How does an antibody grip a surface crowded with arginines? On this target, an excisionase-family DNA binding domain-containing protein from Actinomycetes, these long, positively charged side chains lie beside a helical patch bearing tyrosine, histidine and leucine. A binder has to accommodate both kinds of surface while displacing the water around them.

Target sequence: MSDDPARREPELLTITEAAELLRTPVATLRYWRHLGTGPRSFRLGRRVLYRYDDLQAWVEQQLGRSATG

Starting antibody Fv: VH: QVQLVQSGAEVKKPGASVKVSCKGSGYIPDDEISHWVRQAPGQRLEWIGEISMLFREPYYNQKFKGRVTLTVDISASTAYMELSSLRSEDTAVYYCARLDYDDKDDDEEEVWGQGTLVTVSS VL: DVVMTQSPLSLPVTPGEPASISCRSSQSLINSNGNDLLNWYLQKPGQSPQLLIYGASLLASGVPDRFSGSGSGTDFTLKISRVEAEDVGVYYCMQSIQGPYTFGQGTKVEIK

Here is the predicted structure of the unmutated complex.
């Protein structure tokens, strides 16, 4: 993550944008959400969104698991 | 228009098995969840289980305890439900449904098959 | 299993008037993302069920806006602002917070 002021990470991401950030197929992220095992999401109206920080926290959680396996 | 077409009605004896098919027609995304639900005469709807069309991982209502098997054939856009060791109380209309994921820009879509009557009688 | 309880079980209505159906669950339906996993279905006579409401309050595709859902946690309500003749049938709530997914008993709505 860069603190470069010319570069912005969106604070809120759609599932397509979240999947791109995670380098994961959209279908996989959708299935994880259905199962309740993926990154935290929320609704704004009917739209499903992800917070950038929740995606990063989820990635950190996955890194911790992989380091021991 | 998108439709799910189920196999025809079946009459079975106790102890037999039945396999109901559910074929998608029209445009249907192949990353949907296929659900199976039944309704005995005069009774509420009862969930049997679900399976991802893409990942093929089934989840079952434990009430059916090893008697139900859900499978998919993605190339034919078809889901199957097999129920074994049939009992008279398994007499019901069996429905399939495909649920689109609820993260899309559109309203959520859910498509149901027409139902398949399975009668179990001696 | 999560028990879903509907009220009333029979609801005679006059066309043009509002209708309201209650659904109560034996435990909270709020998932870890803060969403209520509660759906409403209509089964018209001789037909398959059709989804009306998902997430307690969101209209499914093609459903008229005279239908609305409200509530959270364990108490939910489906409302029809002006009942039409085509709205007759049996209404079910369903939870998908945990397997097995379970339905309410159904509320039969019919023209009186």
């Amino acid at each position: 993550m860069s603190d470069d002021p010319a570069r912005r990470e969106p604070e809120l991401l759609t599932i397509t944008e979240a999947a791109e950030l995670l380098r994961t197929p959209v279908a996989t992220l959708r299935y994880w959400r259905h199962l309740g095992t993926g990154p935290r999401s929320f609704r704004l109206g009917r739209r499903v969104l992800y917070r950038y920080d929740d995606l990063q926290a989820w990635v950190e959680q996955q890194l911790g698991r992989s380091a021991t396996g | 228009q998108v439709q799910l077409v189920q196999s025809g009605a079946e009459v079975k004896k106790p102890g037999a098995s039945v396999k109901v098919s559910c074929k998608g027609s029209g445009y249907i995304p192949d990353d949907e969840i296929s659900h199976w639900v039944r309704q005995a005469p005069g009774q509420r709807l009862e969930w049997i289980g679900e399976i991802s069309m893409l990942f093929r991982e089934p989840y079952y209502n434990q009430k059916f305890k090893g008697r139900v098997t859900l499978t998919v054939d993605i190339s034919a856009s078809t889901a199957y439900m097999e129920l074994s060791s049939l009992r008279s109380e398994d007499t019901a209309v069996y429905y399939c449904a495909r649920l689109d994921y609820d993260d899309k820009d559109d309203d959520e879509e859910e498509v149901w098959g027409q139902g398949t009557l399975v009668t179990v009688s001696s | 299993d999560v028990v879903m309880t509907q009220s009333p079980l029979s609801l005679p209505v006059t066309p043009g008037e509002p209708a309201s159906i209650s659904c109560r669950s034996s435990q909270s339906l709020i998932n870890s993302n803060g969403n209520d996993l509660l759906n409403w279905y209509l089964q018209k006579p001789g037909q398959s069920p059709q989804l009306l409401i998902y997430g307690a309050s969101l209209l499914a595709s093609g459903v008229p806006d005279r239908f609305s859902g409200s509530g959270s946690g364990t108490d939910f309500t489906l409302k029809i602002s002006r009942v039409e003749a085509e709205d007759v049938g049996v209404y079910y709530c369903m939870q998908s917070i945990q397997g097995p997914y379970t339905f309410g008993q159904g509320t039969k709505v019919e023209i009186k």

All structures and effects described here come from computation, and none has been measured in an experiment. Numbering runs sequentially along each chain, and binder residues are marked VH or VL. Each variant is made from, and compared with, the template, meaning the best design so far.

## Variant 1: VH D102G

VH Asp102, in CDR-H3, forms salt bridges with target Arg33 and Arg43, and its backbone hydrogen-bonds to the latter. What is D102G likely to do to binding?

Prediction: Likely nothing. Glycine only grazes target Arg33, Arg43 and Val48, so the bridges appear dispensable in this template.

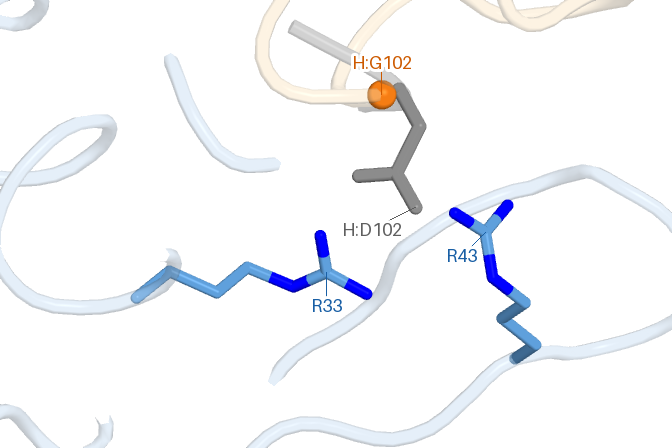
VH D102G, with the old side chain in gray, the new residue in orange, and target Arg33 and Arg43 in blue. Each close-up shows one of several predicted models, with close polar atoms joined by dashes; the description keeps to bonds found in a majority of the models.

## Variant 2: VH D102N

D102N keeps the shape of VH Asp102 but removes the charge that pairs with target Arg33 and Arg43. Does the binder attach better afterward?

Prediction: No, about as before. Asparagine just brushes target Arg30, while VH Asp106 gains a salt bridge to that arginine, which may compensate.

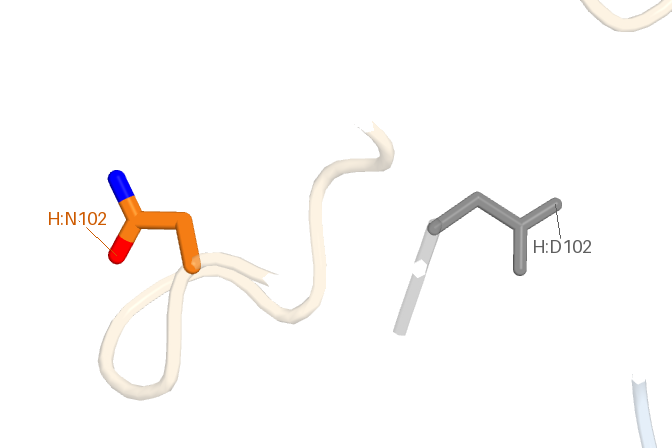
VH D102N, with no target residue near enough to show.

## Variant 3: VH F55K

VH Phe55, in CDR-H2, rests against target Ala27, Thr28 and Tyr31. How would F55K change the interaction?

Prediction: It would weaken it greatly. No reliable bound structure emerges. Lysine probably fits poorly because it replaces a flat packing surface with a flexible chain and brings positive charge toward an arginine-rich target.

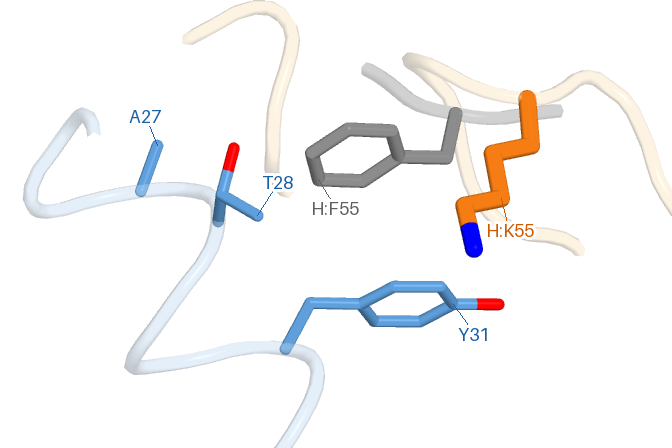
VH F55K with target Ala27, Thr28 and Tyr31.

## Variant 4: VH E50L

VH Glu50, also in CDR-H2, hydrogen-bonds to target His34. What is E50L likely to do to binding?

Prediction: Likely diminish it sharply. The binder can no longer be placed with confidence. Leucine's side chain cannot form hydrogen bonds, which suggests that the histidine needs a polar partner.

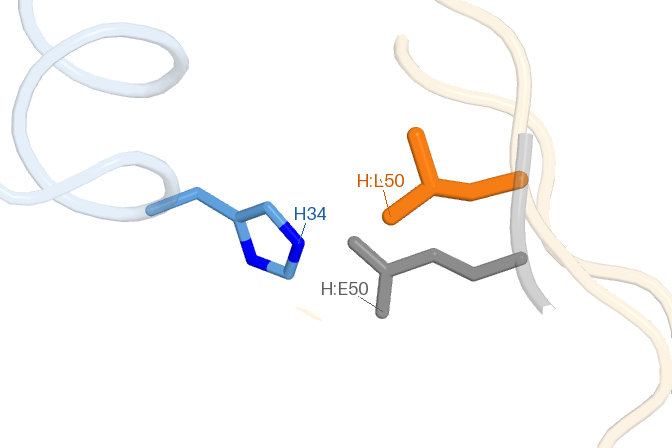
VH E50L with target His34.

## Variant 5: VH E50R

E50R offers target His34 a longer, positively charged side chain in place of VH Glu50. Does the binder attach better?

Prediction: No, it attaches far less well. Its placement is again uncertain. Polarity alone seems insufficient: arginine donates hydrogen bonds, whereas glutamate can accept one from histidine.

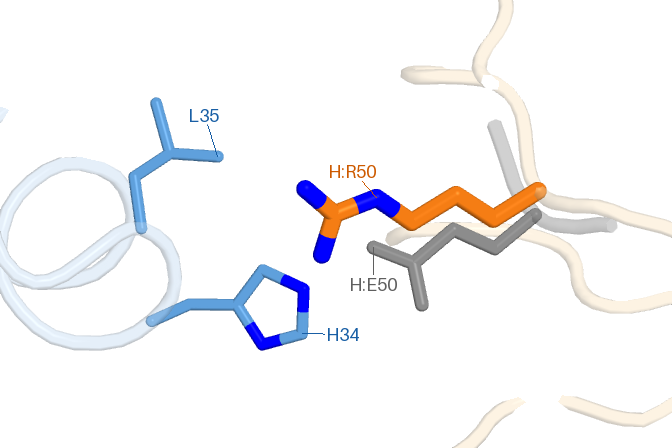
VH E50R with target His34 and Leu35.

## Variant 6: VH F55S

F55S puts a small, neutral side chain where VH Phe55 meets target Ala27, Thr28 and Tyr31. How would it change the interaction?

Prediction: It would weaken it severely. There is no dependable structure to inspect, but since serine and lysine both fare badly, losing the ring's packing is the likeliest shared cause.

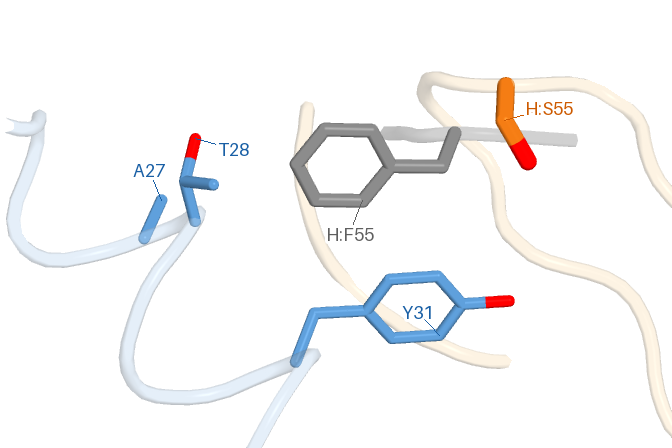
VH F55S with target Ala27, Thr28 and Tyr31.

## Variant 7: VH D107G

VH Asp107, within an acidic stretch of CDR-H3, forms a salt bridge with target Arg46. What is D107G likely to do to binding?

Prediction: Likely enhance it greatly, and the edit joins the template. Glycine makes only glancing contact with target Arg43 and Arg46, which cannot explain the gain. Its backbone freedom may let the loop present the neighboring acids more favorably.

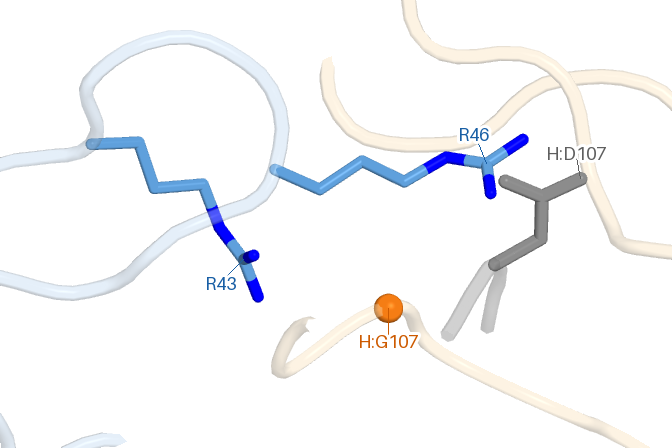
VH D107G with target Arg43 and Arg46.

## Variant 8: VH E32S

VH Glu32, in CDR-H1, has no consistent contact with the target. Does the binder attach better after E32S?

Prediction: Yes, it attaches better, and the edit is carried forward. Serine has no regular partner either, so the effect is presumably indirect, perhaps less charge crowding among the binder's acidic loops.

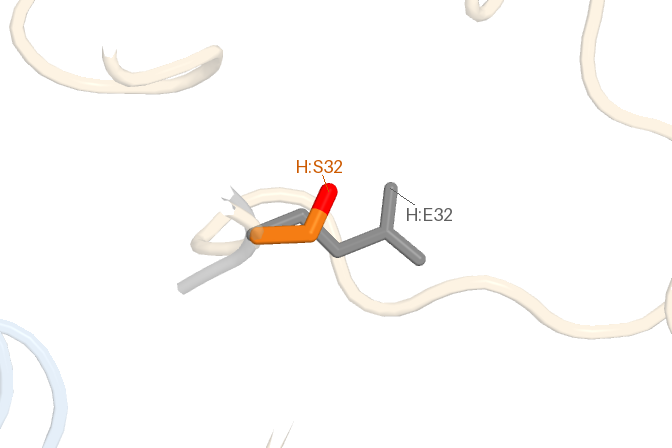
VH E32S, with no target residue close enough to draw.

## Variant 9: VH L99H

VH Leu99, at the base of CDR-H3, lightly brushes target His34. How would L99H change the interaction?

Prediction: It would weaken it. The new histidine finds no lasting target contact. Although VH Asp102 gains a salt bridge, VH Asp105 and Asp106 lose theirs to target Arg46 and Arg30, respectively. Leucine may help position the loop.

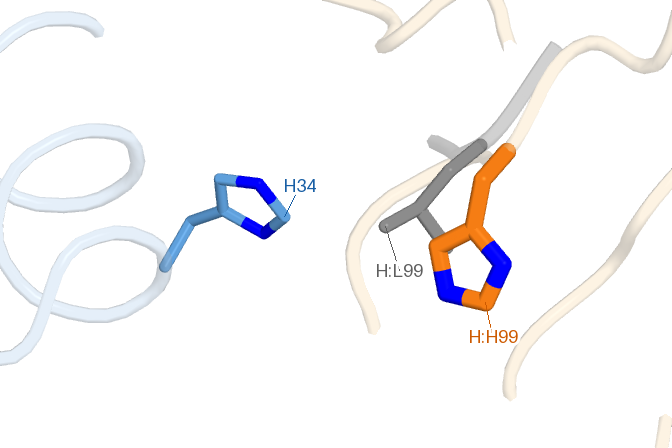
VH L99H with target His34.

## Variant 10: VL Y54S

VL Tyr54, a framework residue, skims target Arg43 and Arg46. What is Y54S likely to do to binding?

Prediction: Likely diminish it. Serine loses those light contacts, although VL Leu58 now leans on target Arg43. The contacts explain little, but the ring may support this edge of the interface.

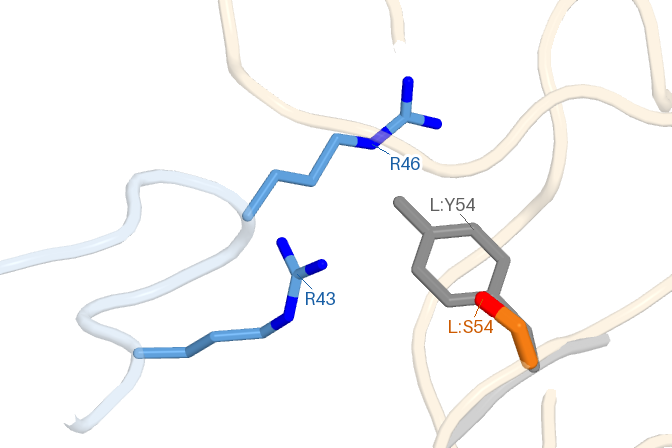
VL Y54S with target Arg43 and Arg46.

## Variant 11: VH S52Y

VH Ser52, in CDR-H2, sits against target Tyr31. Does the binder attach better after S52Y?

Prediction: No, it attaches much less well. Tyrosine keeps that contact and adds a hydrogen bond to the backbone of target Ala27. However, VH Ile33 loses its packing with target Tyr31, and VH Phe55 with target Thr28. The bulky ring probably displaces its neighbors.

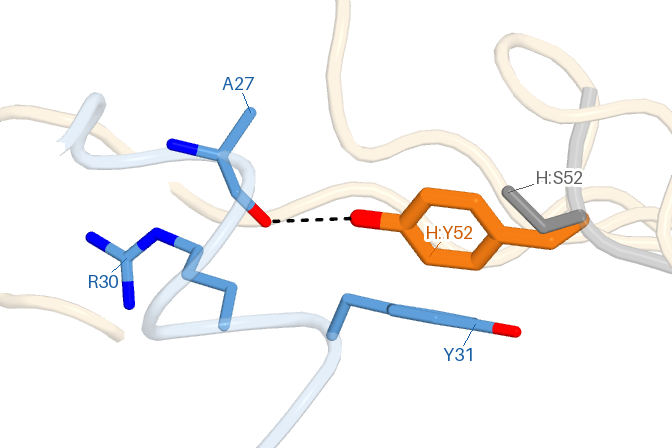
VH S52Y with target Ala27, Arg30 and Tyr31.

## Variant 12: VH Y59L

VH Tyr59, in CDR-H2, lies against target Leu35. How would Y59L change the interaction?

Prediction: It likely wouldn't change it, and the template keeps tyrosine. The new leucine makes no persistent target contact, suggesting that this packing contributes little.

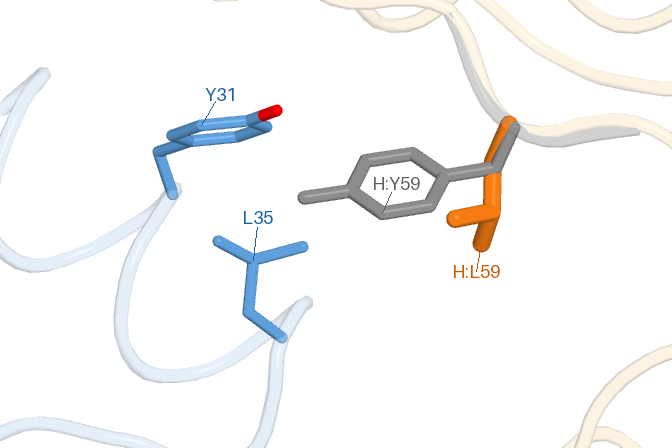
VH Y59L with target Tyr31 and Leu35.

## Variant 13: VH D106A

In the current template, VH Asp106 forms salt bridges with target Arg30 and Arg47 and hydrogen bonds with target Arg43 and the Val48 backbone. What is D106A likely to do to binding?

Prediction: Likely diminish it. Alanine merely grazes target Arg46, and VH Glu108 loses its bridge to target Arg43. The carboxylate appears to anchor the loop across the target's helix and strands.

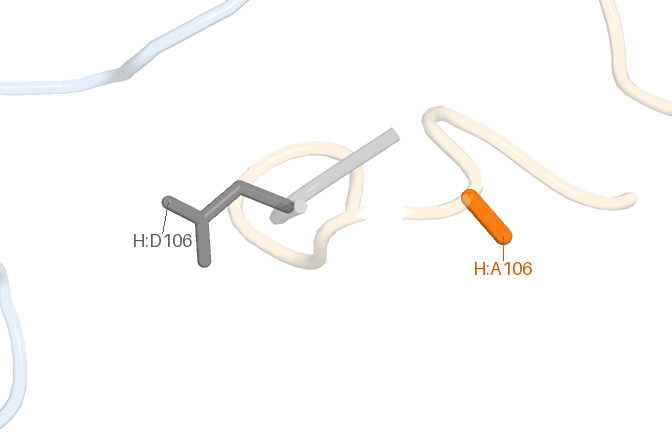
VH D106A, with no target residue near enough to show.

## Variant 14: VH D105W

VH Asp105 rests against target Arg46 and pairs with its charge. Does the binder attach better after D105W?

Prediction: No, it attaches less well. Tryptophan settles against target Arg47 instead, while VH Asp106 loses its bridge to target Arg30 and its backbone bond to target Arg43. Aromatic packing apparently cannot replace this polar network.

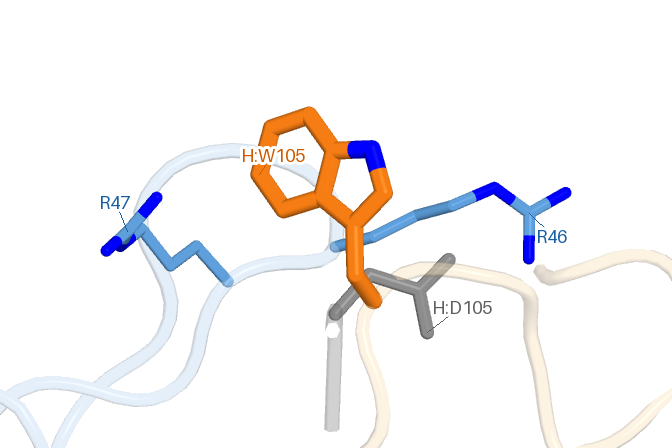
VH D105W with target Arg46 and Arg47.

## Variant 15: VH D102G

With VH D107G and E32S in the template, VH Asp102 only brushes target Arg30. How would D102G change the interaction now?

Prediction: It would weaken it. The glycine backbone hydrogen-bonds to target Arg43, but VH Asp105 and Asp106 lose their bridges to target Arg46 and Arg30. The same edit is neutral in the starting design, so a second glycine may let this loop slip into a poorer arrangement.

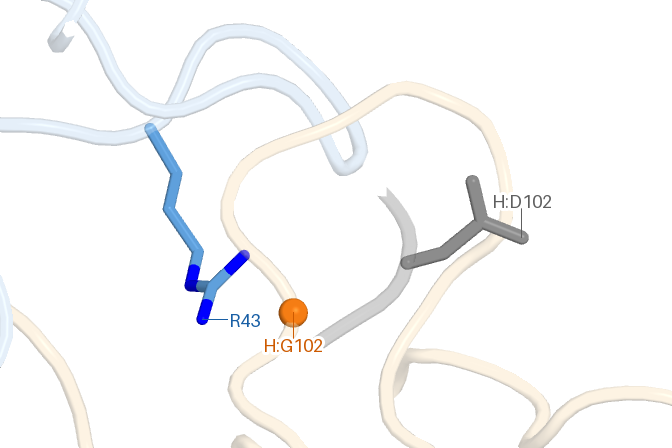
VH D102G with target Arg43.

## Variant 16: VL N35E

VL Asn35, in CDR-L1, just reaches target Arg33 and Arg43. What is N35E likely to do to binding?

Prediction: Likely enhance it, and the edit enters the template. Glutamate forms a salt bridge with target Arg33 and lies against target Arg43. Its extra reach and negative charge probably suit these two arginines.

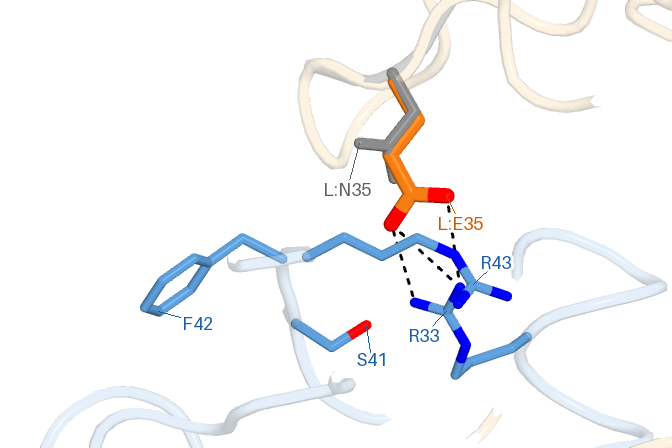
VL N35E with target Arg33, Ser41, Phe42 and Arg43.

## Variant 17: VH D100W

VH Asp100, in CDR-H3, has no regular partner on the target. Does the binder attach better after D100W?

Prediction: No, about as before, so the edit is not kept. Tryptophan finds no partner either, which may explain the tolerance. VH Asp31 and Glu108 lose their bridges to target Arg30 and Arg43 at no evident cost.

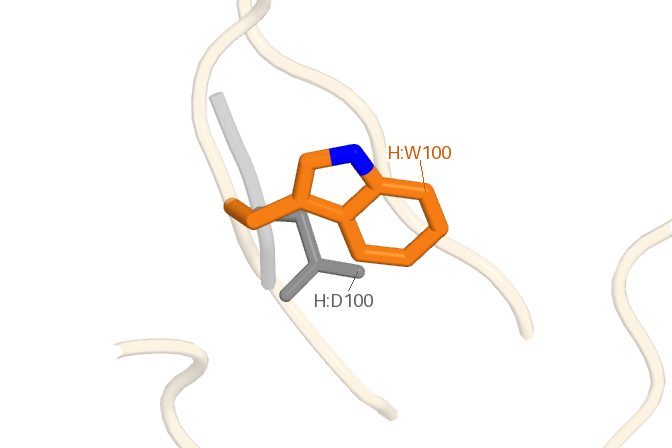
VH D100W, with no target residue close enough to draw.

## Variant 18: VL D36N

VL Asp36, in CDR-L1, makes no sustained target contact. How would D36N change the interaction?

Prediction: It likely wouldn't change it, and the template stands. Asparagine also stays unengaged. The same VH Asp31 and Glu108 bridges disappear, again suggesting that they matter little.

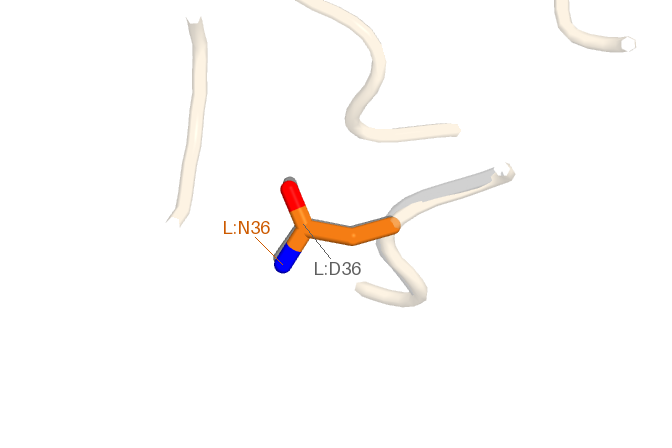
VL D36N, with no target residue near enough to show.

## The resulting design

The best design overall carries VH E32S, VH D107G and VL N35E, and is predicted to bind far better than the start.

Final sequence: VH: QVQLVQSGAEVKKPGASVKVSCKGSGYIPDDSISHWVRQAPGQRLEWIGEISMLFREPYYNQKFKGRVTLTVDISASTAYMELSSLRSEDTAVYYCARLDYDDKDDGEEEVWGQGTLVTVSS VL: DVVMTQSPLSLPVTPGEPASISCRSSQSLINSNGEDLLNWYLQKPGQSPQLLIYGASLLASGVPDRFSGSGSGTDFTLKISRVEAEDVGVYYCMQSIQGPYTFGQGTKVEIK

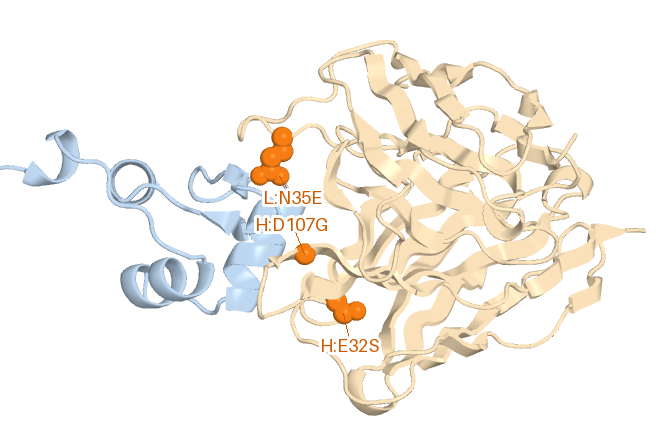
The whole final complex, with the target in pale blue, the binder in pale orange, and side chains that differ from the start as orange spheres.

## What does this target want from a binder?

At the target's helical patch, the predictions favor a close fit from CDR-H2: an aromatic ring at VH 55 against target Thr28 and Tyr31, a small side chain at VH 52, and glutamate at VH 50 to hydrogen-bond with target His34. Departing from these brings the largest predicted losses.

Around the arginines, they favor well-placed acids: VH Asp106 for target Arg30 and Arg47, VH Asp105 for target Arg46, and VL Glu35 for target Arg33. Placement seems to count for more than total charge, since glycine at VH 107 and serine at VH 32 both outperform acidic residues.

The predictions also favor keeping VH Leu99, VL Tyr54 and, in the edited loop, VH Asp102, despite their slight contacts. They argue against positive charge at VH 50 or 55, bulk that disturbs neighboring contacts, and assuming that an edit tolerated in one template will be tolerated in the next.